# Design review: a nanobody against a Bacteroidota MetA-pathway protein

This site posed a problem of mixed chemistry: aromatic and other nonpolar side chains lay among acids, amides and arginines, spread over strands and loops. A binder had to cover the nonpolar surface while compensating any polar groups it cut off from water. The target was a Bacteroidota protein annotated as MetA-pathway of phenol degradation, and the sequence may represent only one domain.

Target sequence: MNYFNRVLLGTALFMSVLSAKAQETTTPVTKNPPIFMETFAGDRALAYQMIINKKLQSVPKLGFFGVTNIQPEWGEPKMNDYMLQGNITYSIIRGIDLSGGFIWNPIDGIRPSAGVIFSYGNQDLLAVVNPRVDLSKNANFDALALIEYKPKLTGKLNIYTRLQGLYTHNLGYDFHTRSYIMLRAGLTYKDITFGAAANLDWYGPMKTNQNNFGGFVAVNLF

Starting nanobody (VHH): QVQLVESGGGLVQAGGSLRLSCAASGFTSSKRIIWWYRQAPGKEREWVAAIFILDGSTWYADSVKGRFTISRDNAKNTVYLQMNSLKPEDTAVYYCNVVNLGIGSSVRDYWGQGTQVTVSA

All structures and outcomes here were computed, and none was measured in a laboratory. Residues are numbered sequentially along each chain, without an antibody numbering scheme. Each variant was compared with its parent, the best design up to that point.

## 1. Ile33Val

Predicted affinity for the target after Ile33Val was greatly reduced. In the binder's CDR1, Ile33 had rested against Pro205 in a target loop, whereas valine found no stable partner. Valine is similarly branched but one carbon shorter, so the loss was probably a matter of reach. Ile33 was retained.

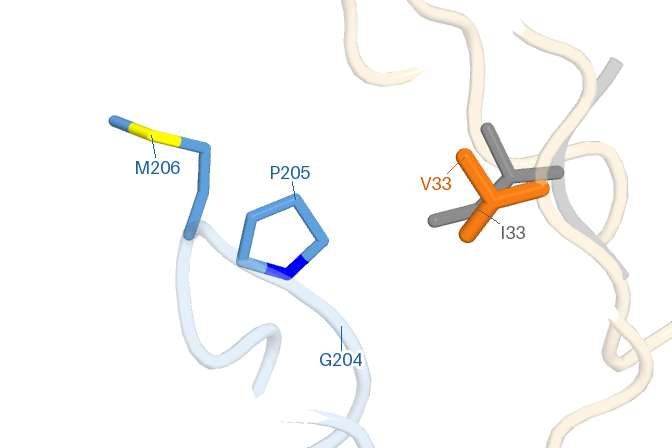
Ile33Val near target Pro205 and Met206, with the old side chain in gray, the new one in orange and target residues in blue. Dashes in these pictures mark polar contacts in a single prediction; a bond that most other predictions lack is treated as absent in the text.

## 2. Gly102Ala

Relative to the parent, Gly102Ala did not appreciably alter the predicted association. This CDR3 glycine had only grazed target Asp81, and alanine packed against it. Binder Lys31 also gained packing on target Glu73 and Asp81 but came near the like charge of target Arg178. These effects may have offset one another, and glycine was kept.

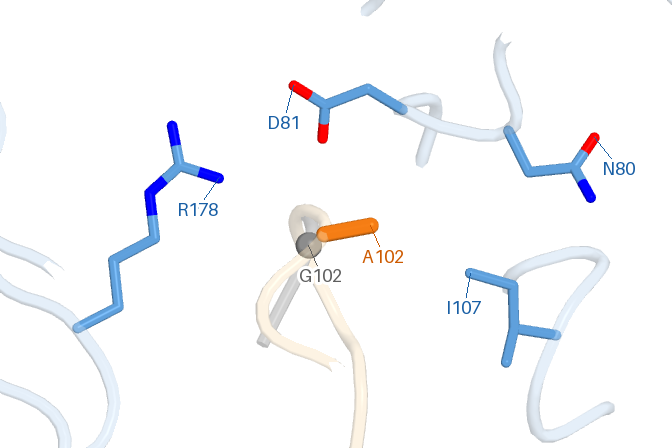
Gly102Ala with target Asn80, Asp81, Ile107 and Arg178.

## 3. Ser105Tyr

In silico, the Ser105Tyr variant's affinity declined relative to the parent. The CDR3 serine had hydrogen-bonded to target Asn105 and, through its backbone, to target Asn140. Tyrosine exchanged those bonds for packing on target Asn105 and Ile107, while binder Asn100 lost its bond to target Asp108. The ring apparently did not repay the lost polar interactions, so serine stayed.

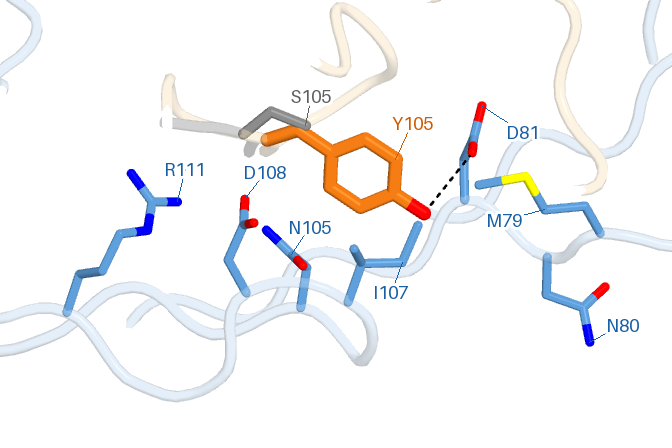
Ser105Tyr among target residues including Asn105, Ile107, Asp108 and Arg111.

## 4. Gly104Leu

Gly104Leu pushed predicted binding sharply downward. The backbone of Gly104, in the binder's CDR3, had hydrogen-bonded to target Asn105 and Arg111. With leucine the binder could not be placed reliably, leaving no new contacts to interpret. A bulky side chain may have obstructed the backbone's approach, and the substitution was dropped.

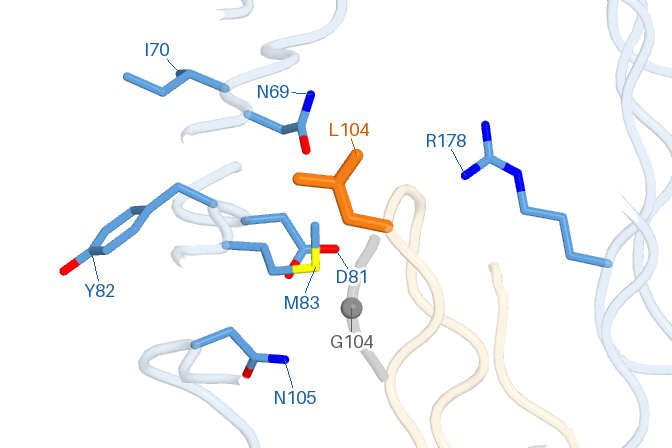
Gly104Leu with target residues including Asp81, Met83, Asn105 and Arg178.

## 5. Thr28Val

Modelled binding, given Thr28Val, stayed about level. Like threonine, valine at this CDR1 position lay against target Lys78 and Asn80, although the backbone hydrogen bond to Asn80 disappeared. The side chains have nearly the same shape, and the result suggested that neither the hydroxyl nor that bond mattered much. The parent was unchanged.

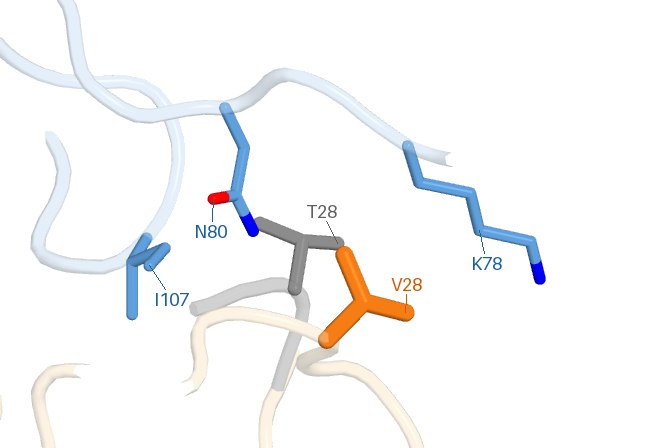
Thr28Val beside target Lys78, Asn80 and Ile107.

## 6. Thr28Trp, Gly104Trp and Asp109Trp

When Thr28Trp, Gly104Trp and Asp109Trp were applied together, predicted binding went far down. In the parent, Thr28 had touched target Lys78 and Asn80, Gly104 had bonded to target Asn105 and Arg111, and CDR3 Asp109 had engaged target Lys137 and Tyr173. No dependable bound arrangement emerged for the variant. The earlier leucine result made position 104 a suspect, but the effects could not be separated. None of the substitutions was kept.

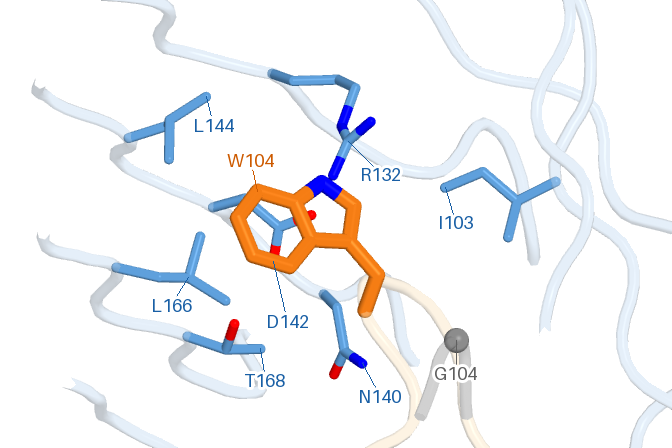
Gly104Trp, with the variant laid onto the parent's pose, near target Ile103, Arg132, Asn140 and Asp142.

## 7. Tyr110Phe

Computed affinity after Tyr110Phe was essentially unchanged. The CDR3 tyrosine had hydrogen-bonded to target Asp108 and the backbone of target Ile107. Phenylalanine, lacking the hydroxyl, only brushed them, and binder Trp35 lost contact with target Pro205. The hydrogen bonds may have been worth little more than the bonds to water they replaced. Tyrosine remained.

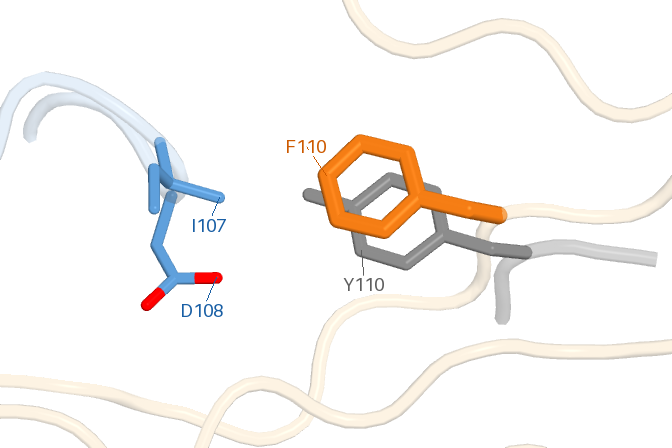
Tyr110Phe next to target Ile107 and Asp108.

## 8. Phe52Val

Relative to the parent, Phe52Val greatly weakened the predicted association. The CDR2 phenylalanine had spanned target Tyr203 and Thr208, but valine reached only Thr208. Loss of packing between aromatic rings was the likely cause. As at binder position 33, a smaller hydrophobic residue did not suffice, and Phe52 was retained.

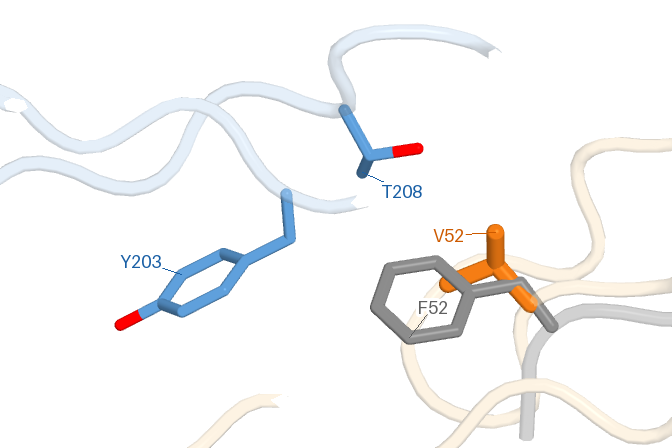
Phe52Val with target Tyr203 and Thr208.

## 9. Asp109Met

In silico, the Asp109Met variant's affinity improved over the parent. The CDR3 aspartate had formed a salt bridge with target Lys137 and a hydrogen bond with target Tyr173. Methionine gave up the salt bridge, lay against target Tyr173 and Phe175, and bonded to Tyr173 through its backbone. A flexible nonpolar chain plausibly suited these rings better than a carboxylate, which is costly to strip of water.

The binder also shifted. Its Trp35 reached target Met206, and its Phe52 and Asp55 reached target Gln210. Binder Lys31 moved away from target Arg44, while binder Asn100 and Ile103 lost hydrogen bonds to target Asp108 and Asn105, respectively. The gain may therefore have been partly indirect. This variant became the parent.

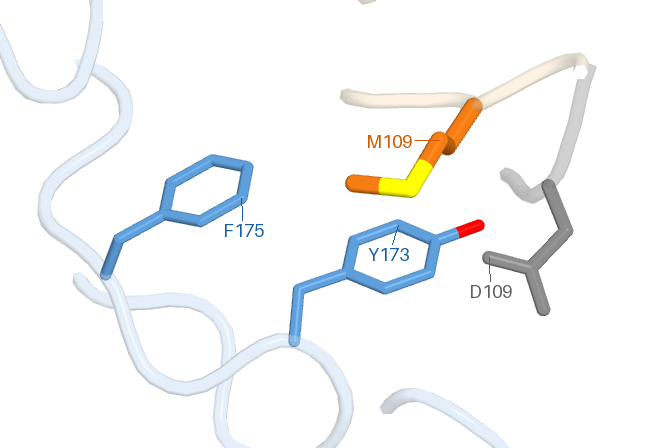
Asp109Met beside target Tyr173 and Phe175, with the old binder laid onto the new pose.

## 10. Val107Gly

Val107Gly pushed predicted binding upward. The CDR3 valine had packed against target Asn170, Tyr173, Phe175 and Thr177, with a backbone bond to target Asp108, and glycine kept only glancing contact. Elsewhere, binder Lys31 gained packing on target Glu73 and Asp81 while nearing Arg44 again, and binder Ile103 lost contacts with target Ile70, Tyr82 and Arg178.

The contacts did not readily explain the gain, although glycine may have relieved strain in the loop. Gly107 was carried forward with Met109.

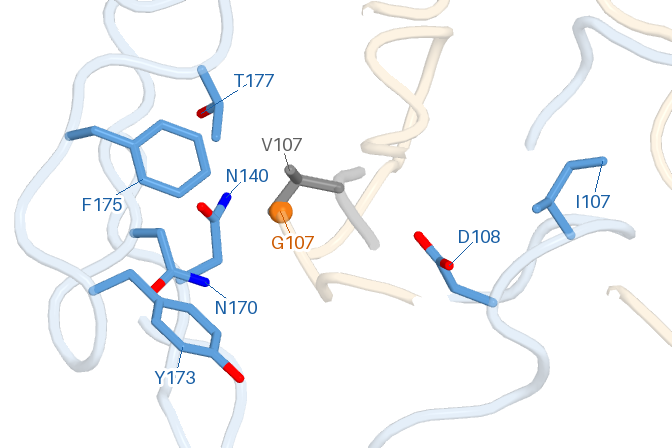
Val107Gly among target residues including Asp108, Asn170, Tyr173, Phe175 and Thr177.

## 11. Gly104Ala

Modelled binding, given Gly104Ala, dropped. Alanine preserved the backbone bonds to target Asn105 and Arg111 and added packing on target Met83 and Ile103. However, binder Ser30 lost its bond to target Glu76, and binder Lys31 lost packing on target Glu73 and Asp81. Even a methyl group seemed to disturb how the binder was seated, so glycine stayed.

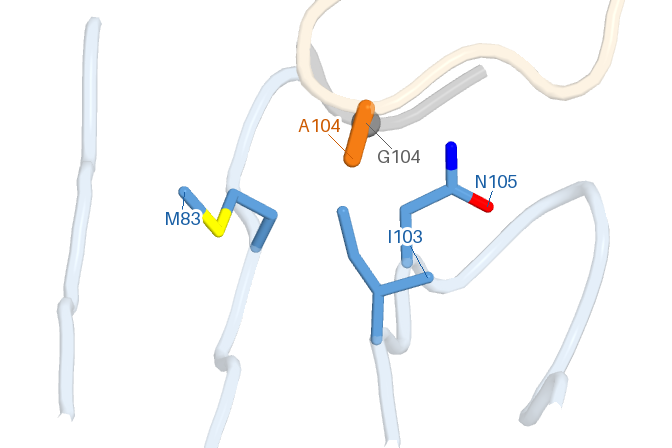
Gly104Ala with target Met83, Ile103 and Asn105.

## 12. Gly104Ile

When Gly104Ile was applied, predicted binding went down steeply. Where glycine had held the CDR3 backbone against target Asn105 and Arg111, isoleucine yielded no trustworthy placement and was discarded. Together with alanine and leucine, it suggested that this position had little room, or needed a backbone conformation that only glycine adopts easily.

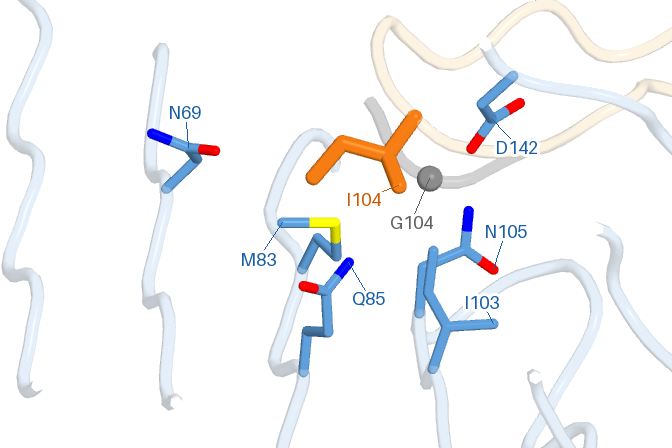
Gly104Ile, with the variant laid onto the parent's pose, near target Met83, Gln85, Ile103 and Asn105.

## 13. Asn97Val, Leu101Phe and Ile103Tyr

Predicted affinity after the CDR3 substitutions Asn97Val, Leu101Phe and Ile103Tyr was improved. Binder position 97 made no lasting target contact before or after. Phe101 kept leucine's contacts with target Thr177, Tyr203 and Gly204 and extended to Phe175 and Pro205. Tyr103 still lay against target Asn69 and Gln71 and kept the backbone bonds to target Asp81 and Asn105, but its other packing moved from target Asp81 and Met83 to Tyr82 and Arg178.

The larger rings may have filled the site better, with phenylalanine suiting a largely nonpolar patch and tyrosine a more polar one. No substitution could be credited alone, and all three entered the new parent.

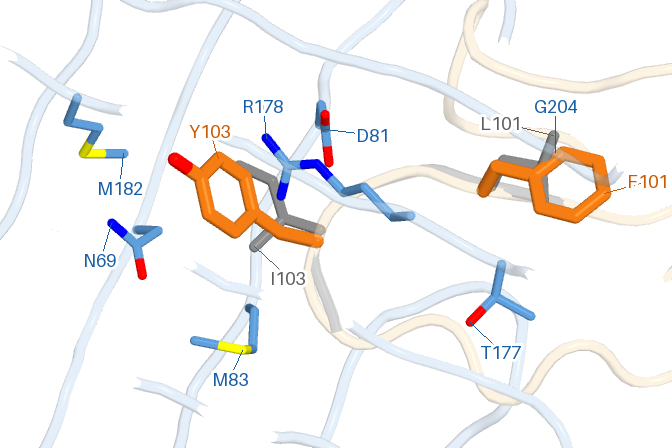
Ile103Tyr and Leu101Phe with target residues including Asn69, Asp81, Thr177, Arg178 and Gly204.

## 14. Met109Asp

Relative to the parent, Met109Asp greatly weakened the computed association. The restored aspartate touched and hydrogen-bonded to target Tyr173, but it lost methionine's contact with target Phe175 and did not recover the original salt bridge. Binder Ser30 and Lys31 also lost bonds to target Glu76 and the Gln71 backbone, respectively. This reversal supported a preference for nonpolar packing at binder position 109, and methionine was kept.

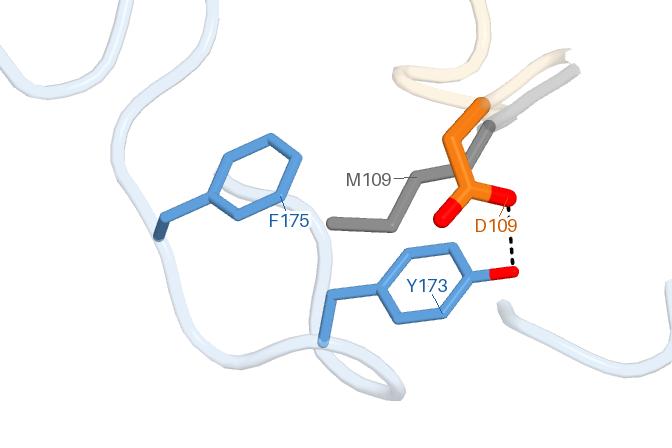
Met109Asp beside target Tyr173 and Phe175.

## 15. Asp55Asn

In silico, the Asp55Asn variant's affinity was roughly on par with the parent's. In CDR2, asparagine kept aspartate's hydrogen bond to target Gln210, packed against that residue and added a bond to target Thr208. Binder Phe52 meanwhile lost contact with Gln210. The negative charge appeared dispensable, but removing it brought no clear benefit, so Asp55 remained.

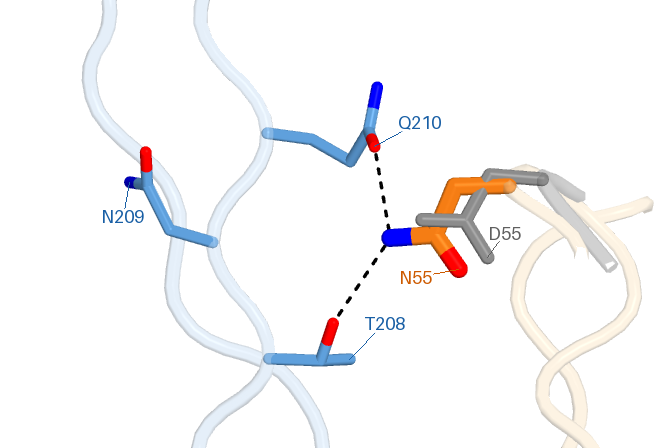
Asp55Asn with target Thr208, Asn209 and Gln210.

## 16. Tyr103Ile, Gly107Val and Met109Asp

Together, Tyr103Ile, Gly107Val and Met109Asp pushed predicted binding far downward. With these starting residues restored, the binder shifted. Its Ile103 lacked tyrosine's contact with target Arg178 and the backbone bonds to target Asp81 and Asn105. Its Val107 bonded through the backbone to target Asp108 and touched Asn140 and Thr177, while its Asp109 missed target Phe175. Binder Ser30 and Lys31 also lost contacts, although Ile33, Trp35 and Asp55 gained some.

Met109Asp alone had already produced a large predicted loss, so this variant did not establish the separate value of Tyr103. The parent stood.

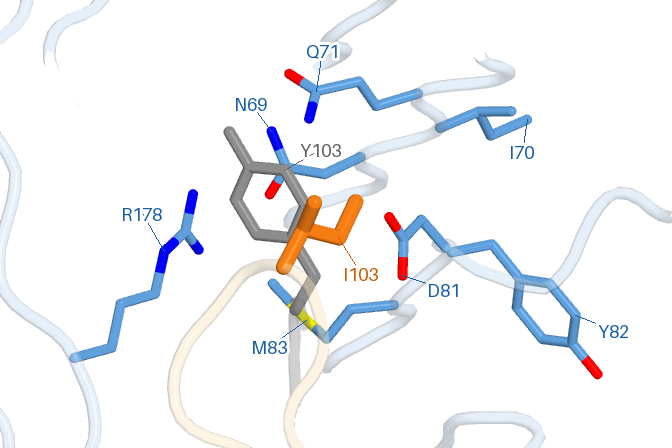
Tyr103Ile among target residues including Asn69, Gln71, Asp81, Tyr82 and Arg178.

## 17. Asp55Met, Gly104Gln and Ser105Ile

Modelled binding, given Asp55Met, Gly104Gln and Ser105Ile, dropped severely. In the parent, Asp55 had bonded to target Gln210 and Gly104 to target Asn105 and Arg111, while Ser105 had only skimmed the surface. The variant's placement was too uncertain to assign contacts. The result matched the other replacements of Gly104, though the accompanying substitutions may have contributed. None was adopted.

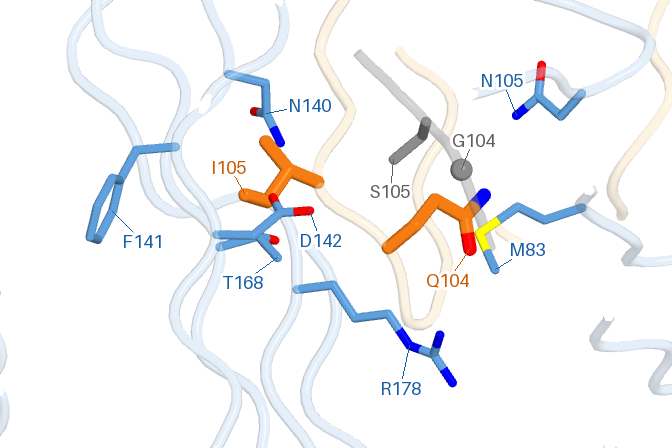
Gly104Gln and Ser105Ile, with the variant laid onto the parent's pose, near target Met83, Asn105, Asn140 and Asp142.

## The resulting design

The best design carried Asn97Val, Leu101Phe, Ile103Tyr, Val107Gly and Asp109Met, all in CDR3. Its predicted binding was far better than that of the starting nanobody, and its interface was modelled with confidence.

Final sequence: QVQLVESGGGLVQAGGSLRLSCAASGFTSSKRIIWWYRQAPGKEREWVAAIFILDGSTWYADSVKGRFTISRDNAKNTVYLQMNSLKPEDTAVYYCVVVNFGYGSSGRMYWGQGTQVTVSA

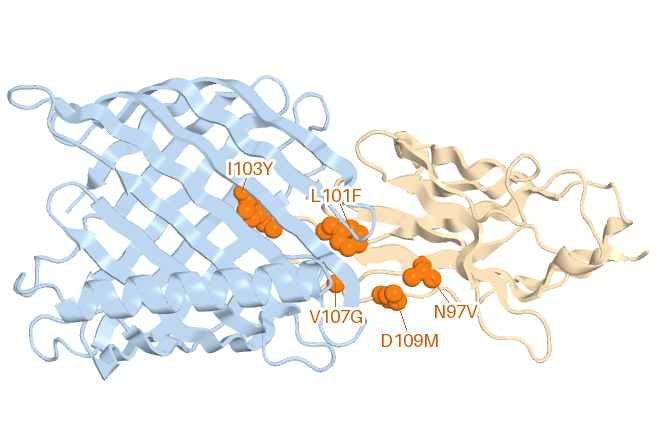
The whole final complex, with the target in pale blue, the binder in pale orange and side chains that differ from the start as orange spheres.

## What this target wants from a binder

The predictions favored nonpolar side chains long enough to cover the target's aromatic residues and the adjacent Pro205 and Met206 loop. The clearest cases were binder Met109 against target Tyr173 and Phe175, binder Phe52 against target Tyr203, and binder Ile33 against that loop. Aromatic residues at binder positions 101 and 103 were favored as part of a set with Val97.

Within CDR3, the predictions favored glycine at 104, whose backbone bonded to target Asn105 and Arg111, and glycine over valine at 107. Binder Lys31 formed salt bridges with target Glu73 and Asp81 in both the starting and final designs, although it was never substituted. Binder positions 28, 55, 102 and 110 tolerated conservative changes without benefit.

The predictions argued against any side chain at binder position 104, shortening 33 or 52 to valine, tyrosine at 105 and aspartate at 109. Overall, they favored a binder that covered the target's rings with nonpolar side chains and kept CDR3 small where its backbone met polar groups.